# Point mutations in a minibinder against a DUF7723 domain-containing protein from Eubacteriales

Target sequence: MQLDIKDVADAADMIINGYAYTQEGKYIRILNLNRPNHAAVIYDDKIVETNMDDIENQIVLDYYLNNKQFMED

Starting binder: SELTLEEAIEIFASFIEAAKKGDPNTAKFRSGNLLMALPEKPTKEEVKVFKAAMRIHKKRKITAEELLELIKKDPEVGEEFVRTYESLQ

Backbone model:
């Protein structure tokens, strides 16, 4: 399975600090564009799936919580 | 505080320029062909202008630059923009 980082970045609803956020229904998928094997999923304002450590998870969650009002609906 | 149309246009233009600069600490937002960036801690006025731009863009499939020019040149679009950001909290 190959990710095209440019395609992910181009499709993202929000990008901050190299993290691309893409809304898929009620889920938010997160990809670290600089380390693309680092990913997470947010549901109900919580990380529900991740292969990242606790520090990176909190960073990406904080970015989402601070900016979700500017993402579509 | 109340925004004039001219002040709101300057704020909207700043979101377009921020998206071009690519500052890693700003958040870039996409809706169709529209791409804008917000400062890390936006003012209440910046929030209103951003949300208004996103709202009136949904009715049009154009870029942020094209929407800004339409706001400047078409009085009906300008009035819609003003009504929209004035309706926001």

All structures here were computer models, and every effect on binding was predicted from them rather than measured.

## Design 1: N25V

Binder loop residue N25 only grazed target I16. Applied to the starting binder, which served as the first reference, N25V strongly disfavored predicted binding. The variant could not be placed reliably on the target. So slight a contact does not explain that, though a branched valine may have suited the loop's shape poorly.

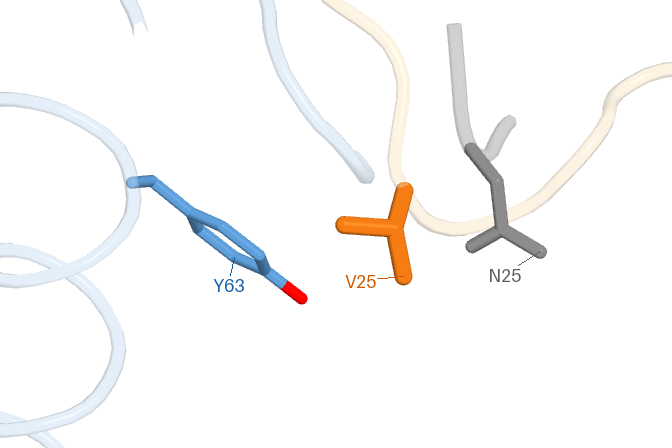
N25V near target Y63, with the old side chain in gray, the new one in orange and the target in blue. These views use one predicted model apiece and draw its polar contacts as dashes; only those that persist from model to model count as bonds in the text.

## Design 2: F50W

F50, in the binder's second helix, rested against target F70. With F50W, binding was expected to fall far below the reference. No dependable complex emerged. Tryptophan is still aromatic, so its larger ring may have been too much for the space beside target F70.

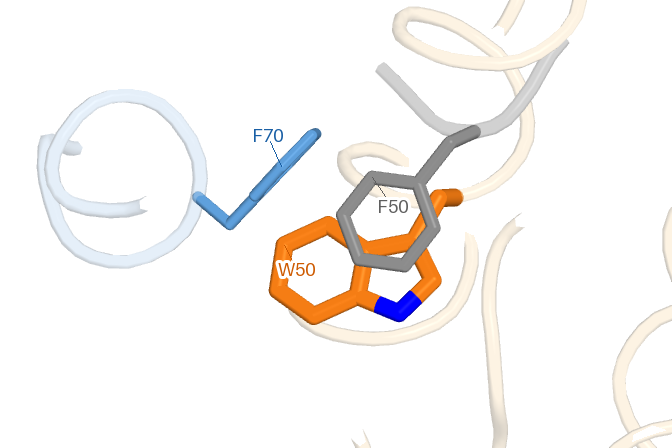
F50W beside target F70.

## Design 3: L38I

Binder L38 also met target F70, reaching it from a loop. As far as predicted binding went, L38I was highly detrimental. The binder's position became uncertain. Isoleucine matches leucine in size but branches closer to the backbone, which suggests that the starting interface was sensitive to small changes of shape.

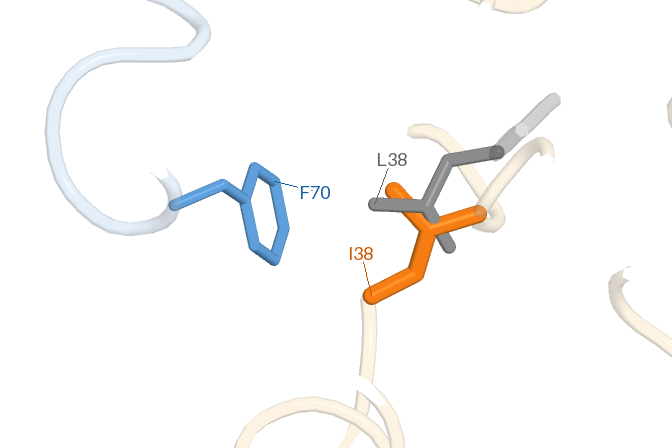
L38I beside target F70.

## Design 4: T26G

Binder loop residue T26 brushed target I15 and I16. Introducing T26G weighed heavily against modelled binding. No convincing bound arrangement was found. With little direct contact to lose, the likelier cost was the flexibility that glycine adds just ahead of the binder's first strand.

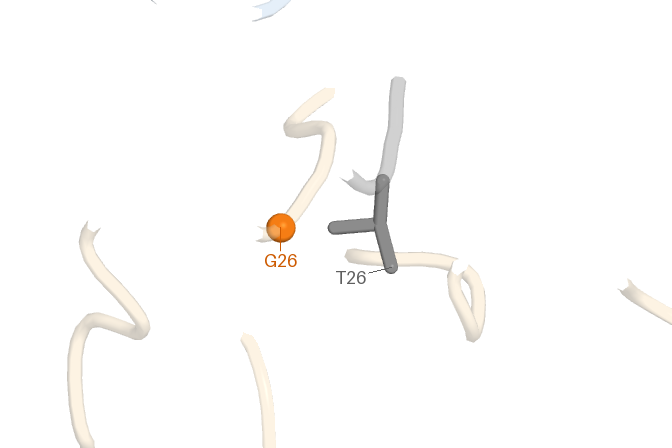
T26G, with no target residue near enough to be drawn.

## Design 5: F29Y

F29, on the binder's first strand, nestled among target M14, N67, F70 and M71. Once F29Y was made, expected binding dropped sharply relative to the reference. The new contacts could not be assigned with confidence. Tyrosine's extra hydroxyl probably lacked room or a hydrogen-bond partner in this largely nonpolar patch.

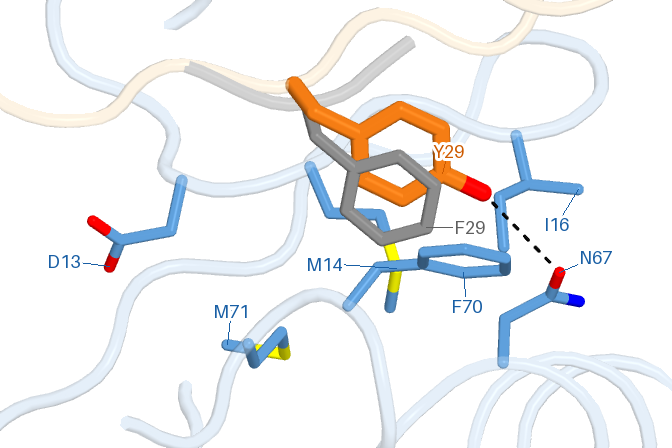
F29Y among target D13, M14, I16, N67, F70 and M71.

## Design 6: P42A

Binder loop residue P42 made only glancing contact with target F70. For binding the target, P42A was predicted to be very harmful. The model gave no trustworthy placement. Proline restricts the backbone, so it may have mattered more for holding the loop than for touching the target.

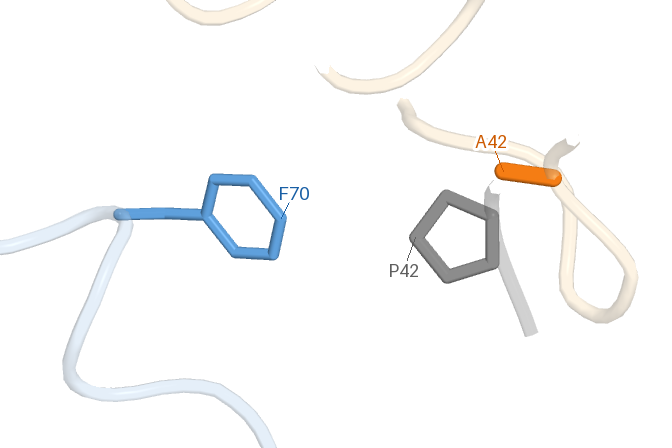
P42A near target F70.

## Design 7: N25H

This mutation put histidine at binder N25, the residue that skimmed target I16. Applied to the reference, N25H strongly disfavored computed binding. The binding mode was unresolved, as with valine. Two such different replacements faring alike hints that asparagine supported the loop's conformation, although the contacts do not show how.

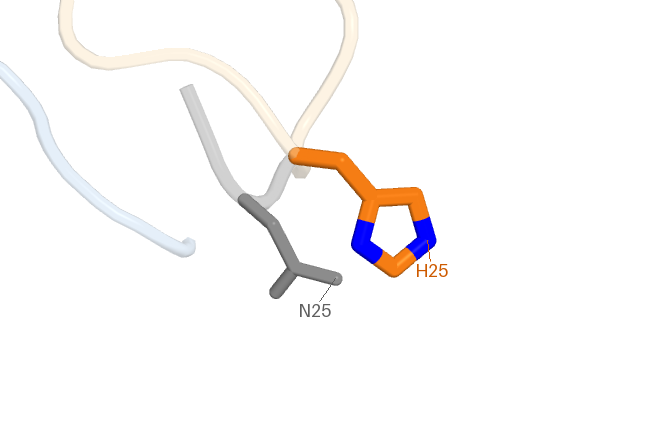
N25H, with no target residue within drawing distance.

## Design 8: K28F

Binder K28, on the first strand, shared a backbone hydrogen bond with target I15. The K28F variant was expected to bind far more weakly than the reference. It had no well-defined position on the target. Phenylalanine can make the same backbone bond, so the cause was presumably the bulky ring or the lost positive charge near an acidic target.

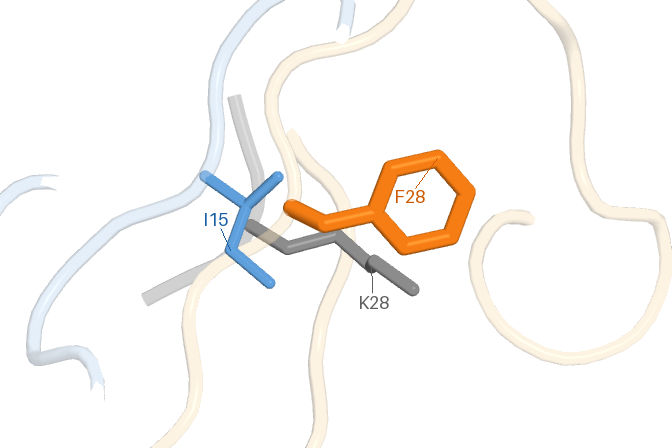
K28F next to target I15.

## Design 9: L35W

L35, on the binder's second strand, had no consistent contact with the target. In terms of predicted binding, L35W was highly beneficial, and this design became the reference.

W35 now lay against target I15. Binder K28 also gained packing on I15, while binder R30 gained packing on target A11 and a hydrogen bond to its backbone. The large indole probably spanned a gap that leucine could not, covering a hydrophobic side chain and steadying the neighboring strand.

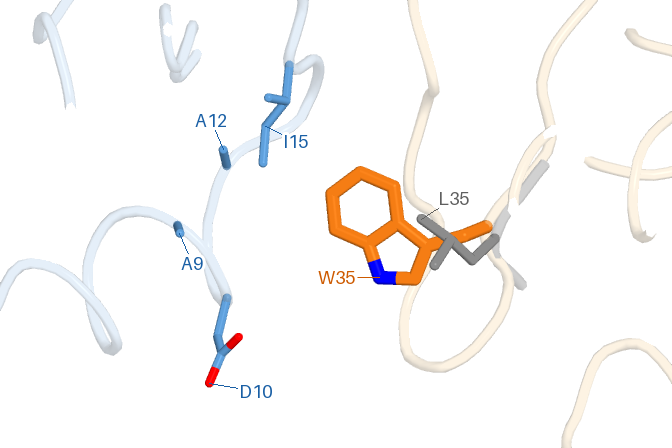
L35W with target A9, D10, A12 and I15.

## Design 10: F50K

In the new reference, binder F50 still leaned on target F70. Adding F50K strongly disfavored binding in the prediction. No reliable complex was obtained. Lysine replaced a flat nonpolar ring with a flexible charged chain. Taken with F50W, this suggests that the site needed both phenylalanine's hydrophobicity and its size.

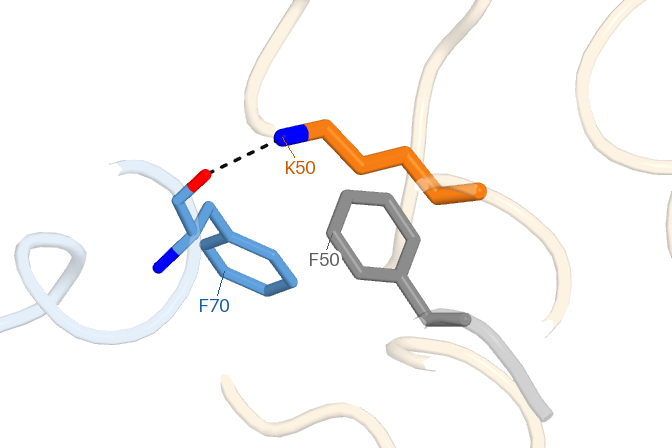
F50K beside target F70.

## Design 11: L38I

Binder L38, still in contact with target F70, was changed to isoleucine again, now with W35 present. Binding was expected to stay about level with the reference, and the mutation was not kept. I38 packed against target F70 as leucine had. The added contacts around W35 may have let the interface absorb a change that the starting binder could not.

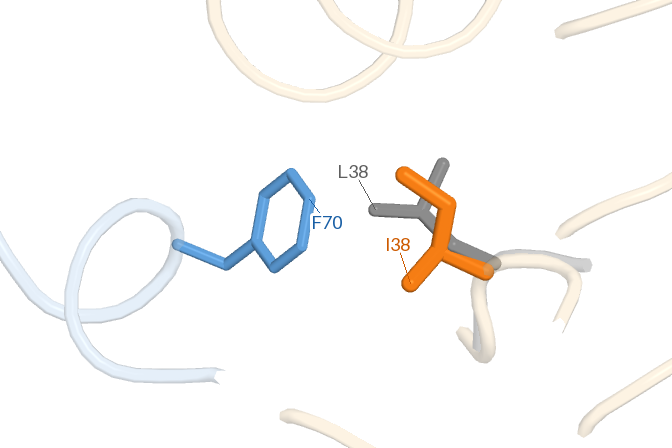
L38I and target F70.

## Design 12: R30W

Binder R30, on the first strand, hydrogen-bonded to the backbone of target D10, A11 and A12 and packed against both alanines. It also held target D13 through a backbone hydrogen bond and a salt bridge. As far as modelled binding went, R30W was severely detrimental. The variant found no clear placement, probably because tryptophan offers neither arginine's charge nor its array of hydrogen-bond donors.

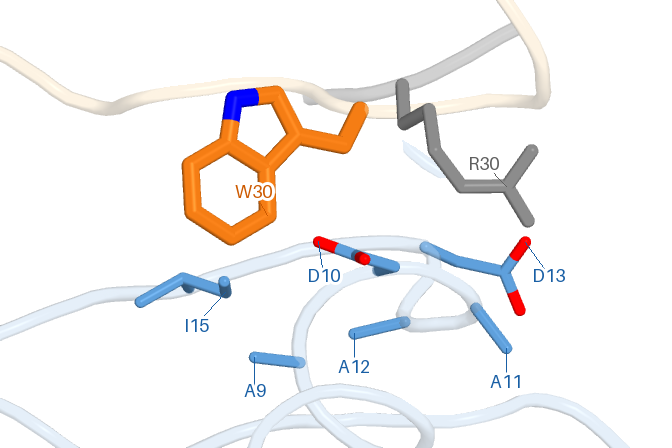
R30W laid onto the earlier design's pose, with target A9, D10, A11, A12, D13 and I15.

## Design 13: R30V

Next, valine replaced binder R30 and its network along target D10 to D13. Applied to the reference, R30V greatly weakened predicted binding. The bound geometry was again uncertain. Since a small side chain fared poorly too, lost polar contacts seem a better explanation than crowding alone.

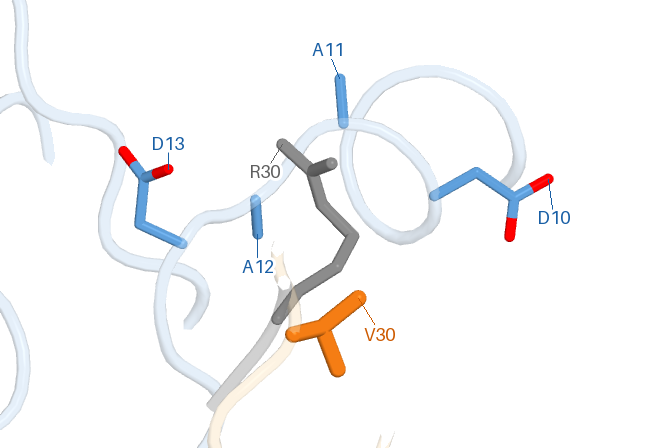
R30V overlaid on the earlier design's pose, with target D10 to D13.

## Design 14: T26G

Binder T26, lightly touching target I15 and I16, was changed to glycine with W35 in place. Expected binding decreased steeply relative to the reference.

This time the complex could be modelled, and G26 grazed target I15, I16 and N17. The losses lay nearby: binder P24 lost its backbone hydrogen bond to target N17, binder A27 left target M14, and binder F29 left target M71. That fits the idea that threonine held the loop in a shape that positioned its neighbors.

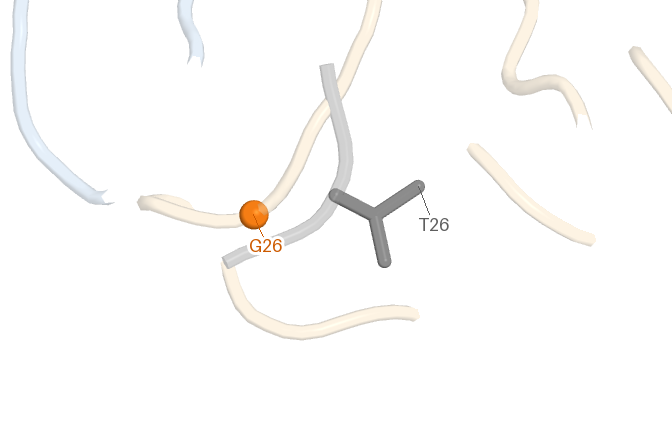
T26G with the old binder laid onto the new pose and no target residue close enough to draw.

## Design 15: K28Y

Binder K28 now both packed against target I15 and paired with its backbone. For predicted binding, K28Y was very damaging. No credible arrangement of the two chains emerged. As with phenylalanine, an aromatic ring seemed a poor substitute for a flexible, positively charged side chain.

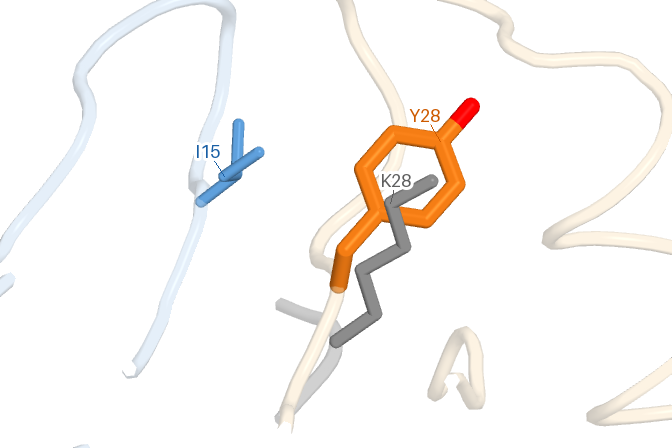
K28Y next to target I15.

## Design 16: R30D

This mutation reversed the charge of binder R30, the partner of target D13 and of the backbone just before it. R30D strongly disfavored computed binding. The binder could not be positioned with any certainty. Aspartate may have been repelled by target D13, but the loss of arginine's contacts would account for all three substitutions.

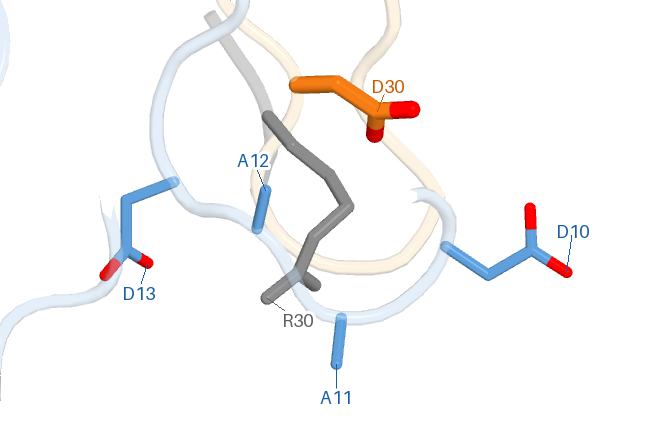
R30D superimposed on the earlier design's pose, with target D10 to D13.

## Design 17: W35Y

Binder W35 sat against target I15. With W35Y, binding was expected to drop far below the reference. The resulting complex was too uncertain to interpret. An aromatic ring alone was apparently not enough, and tryptophan's broader surface may have covered I15 in a way that neither tyrosine nor leucine could.

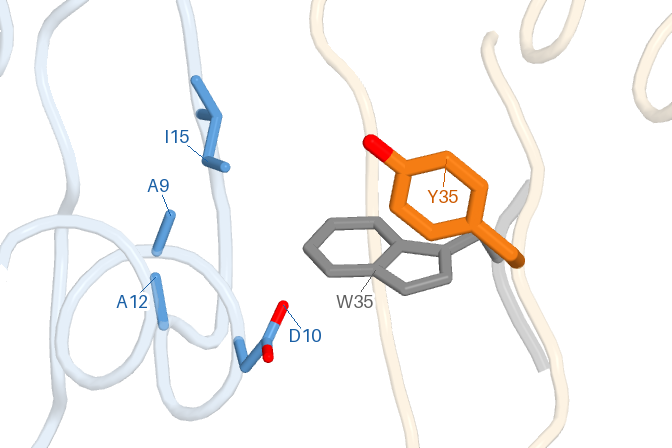
W35Y with target A9, D10, A12 and I15.

## Design 18: M54Q

M54, in the binder's second helix, made no lasting contact with the target. As far as predicted binding went, M54Q was beneficial, and it joined L35W in the reference.

Q54 hydrogen-bonded to the backbone of target F70. Target E72 also gained a hydrogen bond from binder S31, plus packing and a salt bridge from binder K58. Glutamine is about as long as methionine but can donate hydrogen bonds, so it plausibly anchored the end of the target's helix and brought the acidic tail within reach.

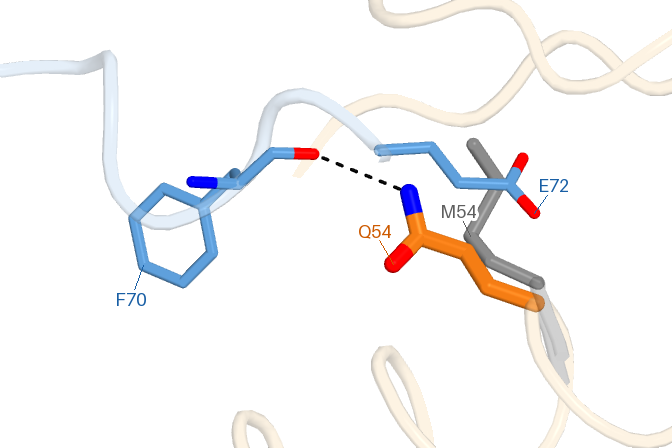
M54Q with target F70 and E72.

## Design 19: K28Y

Binder K28, still packing and backbone-pairing with target I15, was changed to tyrosine with Q54 present. Applied to this reference, K28Y strongly disfavored predicted binding and was not kept.

Y28 retained both interactions with target I15, and binder K51 gained a hydrogen bond to target Q69. However, binder R30 stopped packing on target A11 and A12, as did binder K58 on target E72. The ring may have shifted how the binder sat, and all the aromatic variants here also gave up a positive charge.

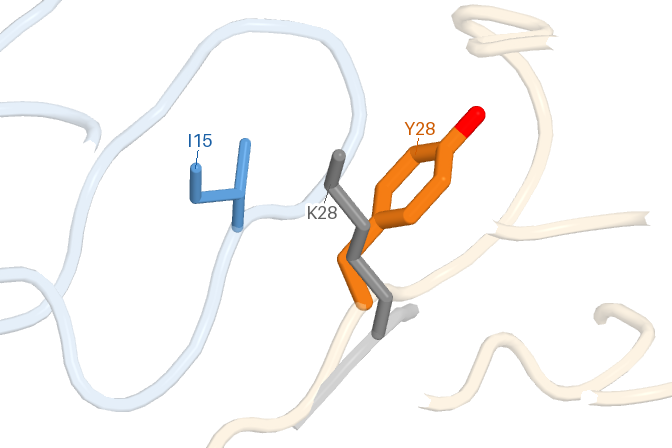
K28Y and target I15.

## The final design

The best design carried L35W and M54Q. It was predicted to bind far better than the starting binder, with a confidently modelled interface.

Final binder: SELTLEEAIEIFASFIEAAKKGDPNTAKFRSGNLWMALPEKPTKEEVKVFKAAQRIHKKRKITAEELLELIKKDPEVGEEFVRTYESLQ

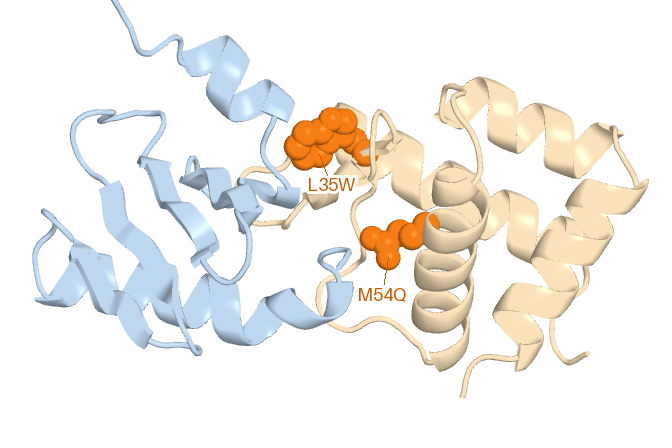
The whole final complex, with the target in pale blue, the binder in pale orange and the L35W and M54Q side chains as orange spheres.

## What this target wants from a binder

The predictions favored backbone pairing along the target's D13 to N17 stretch, made by binder P24, K28 and R30. Side chains mattered there too. Arginine at binder position 30 engaged target D13 and the backbone before it, lysine was preferred over aromatics at 28, and tryptophan at 35 covered target I15.

They also favored closely fitted hydrophobic packing. Binder A27 met target M14 and I16, binder F29 sat among target M14, N67, F70 and M71, and binder L38, V47 and F50 gathered around target F70. At the edge of that patch, polar residues were useful: binder Q54 for the backbone of target F70, and binder S31 and K58 for target E72.

The models argued against enlarging or adding polarity to binder F29 and F50, replacing R30, or shrinking W35. They also disfavored the changes tried at binder N25, T26 and P42, loop residues that hardly touched the target. Isoleucine at binder position 38 was tolerated only once W35 was present, so a mutation's predicted effect could depend on the rest of the design.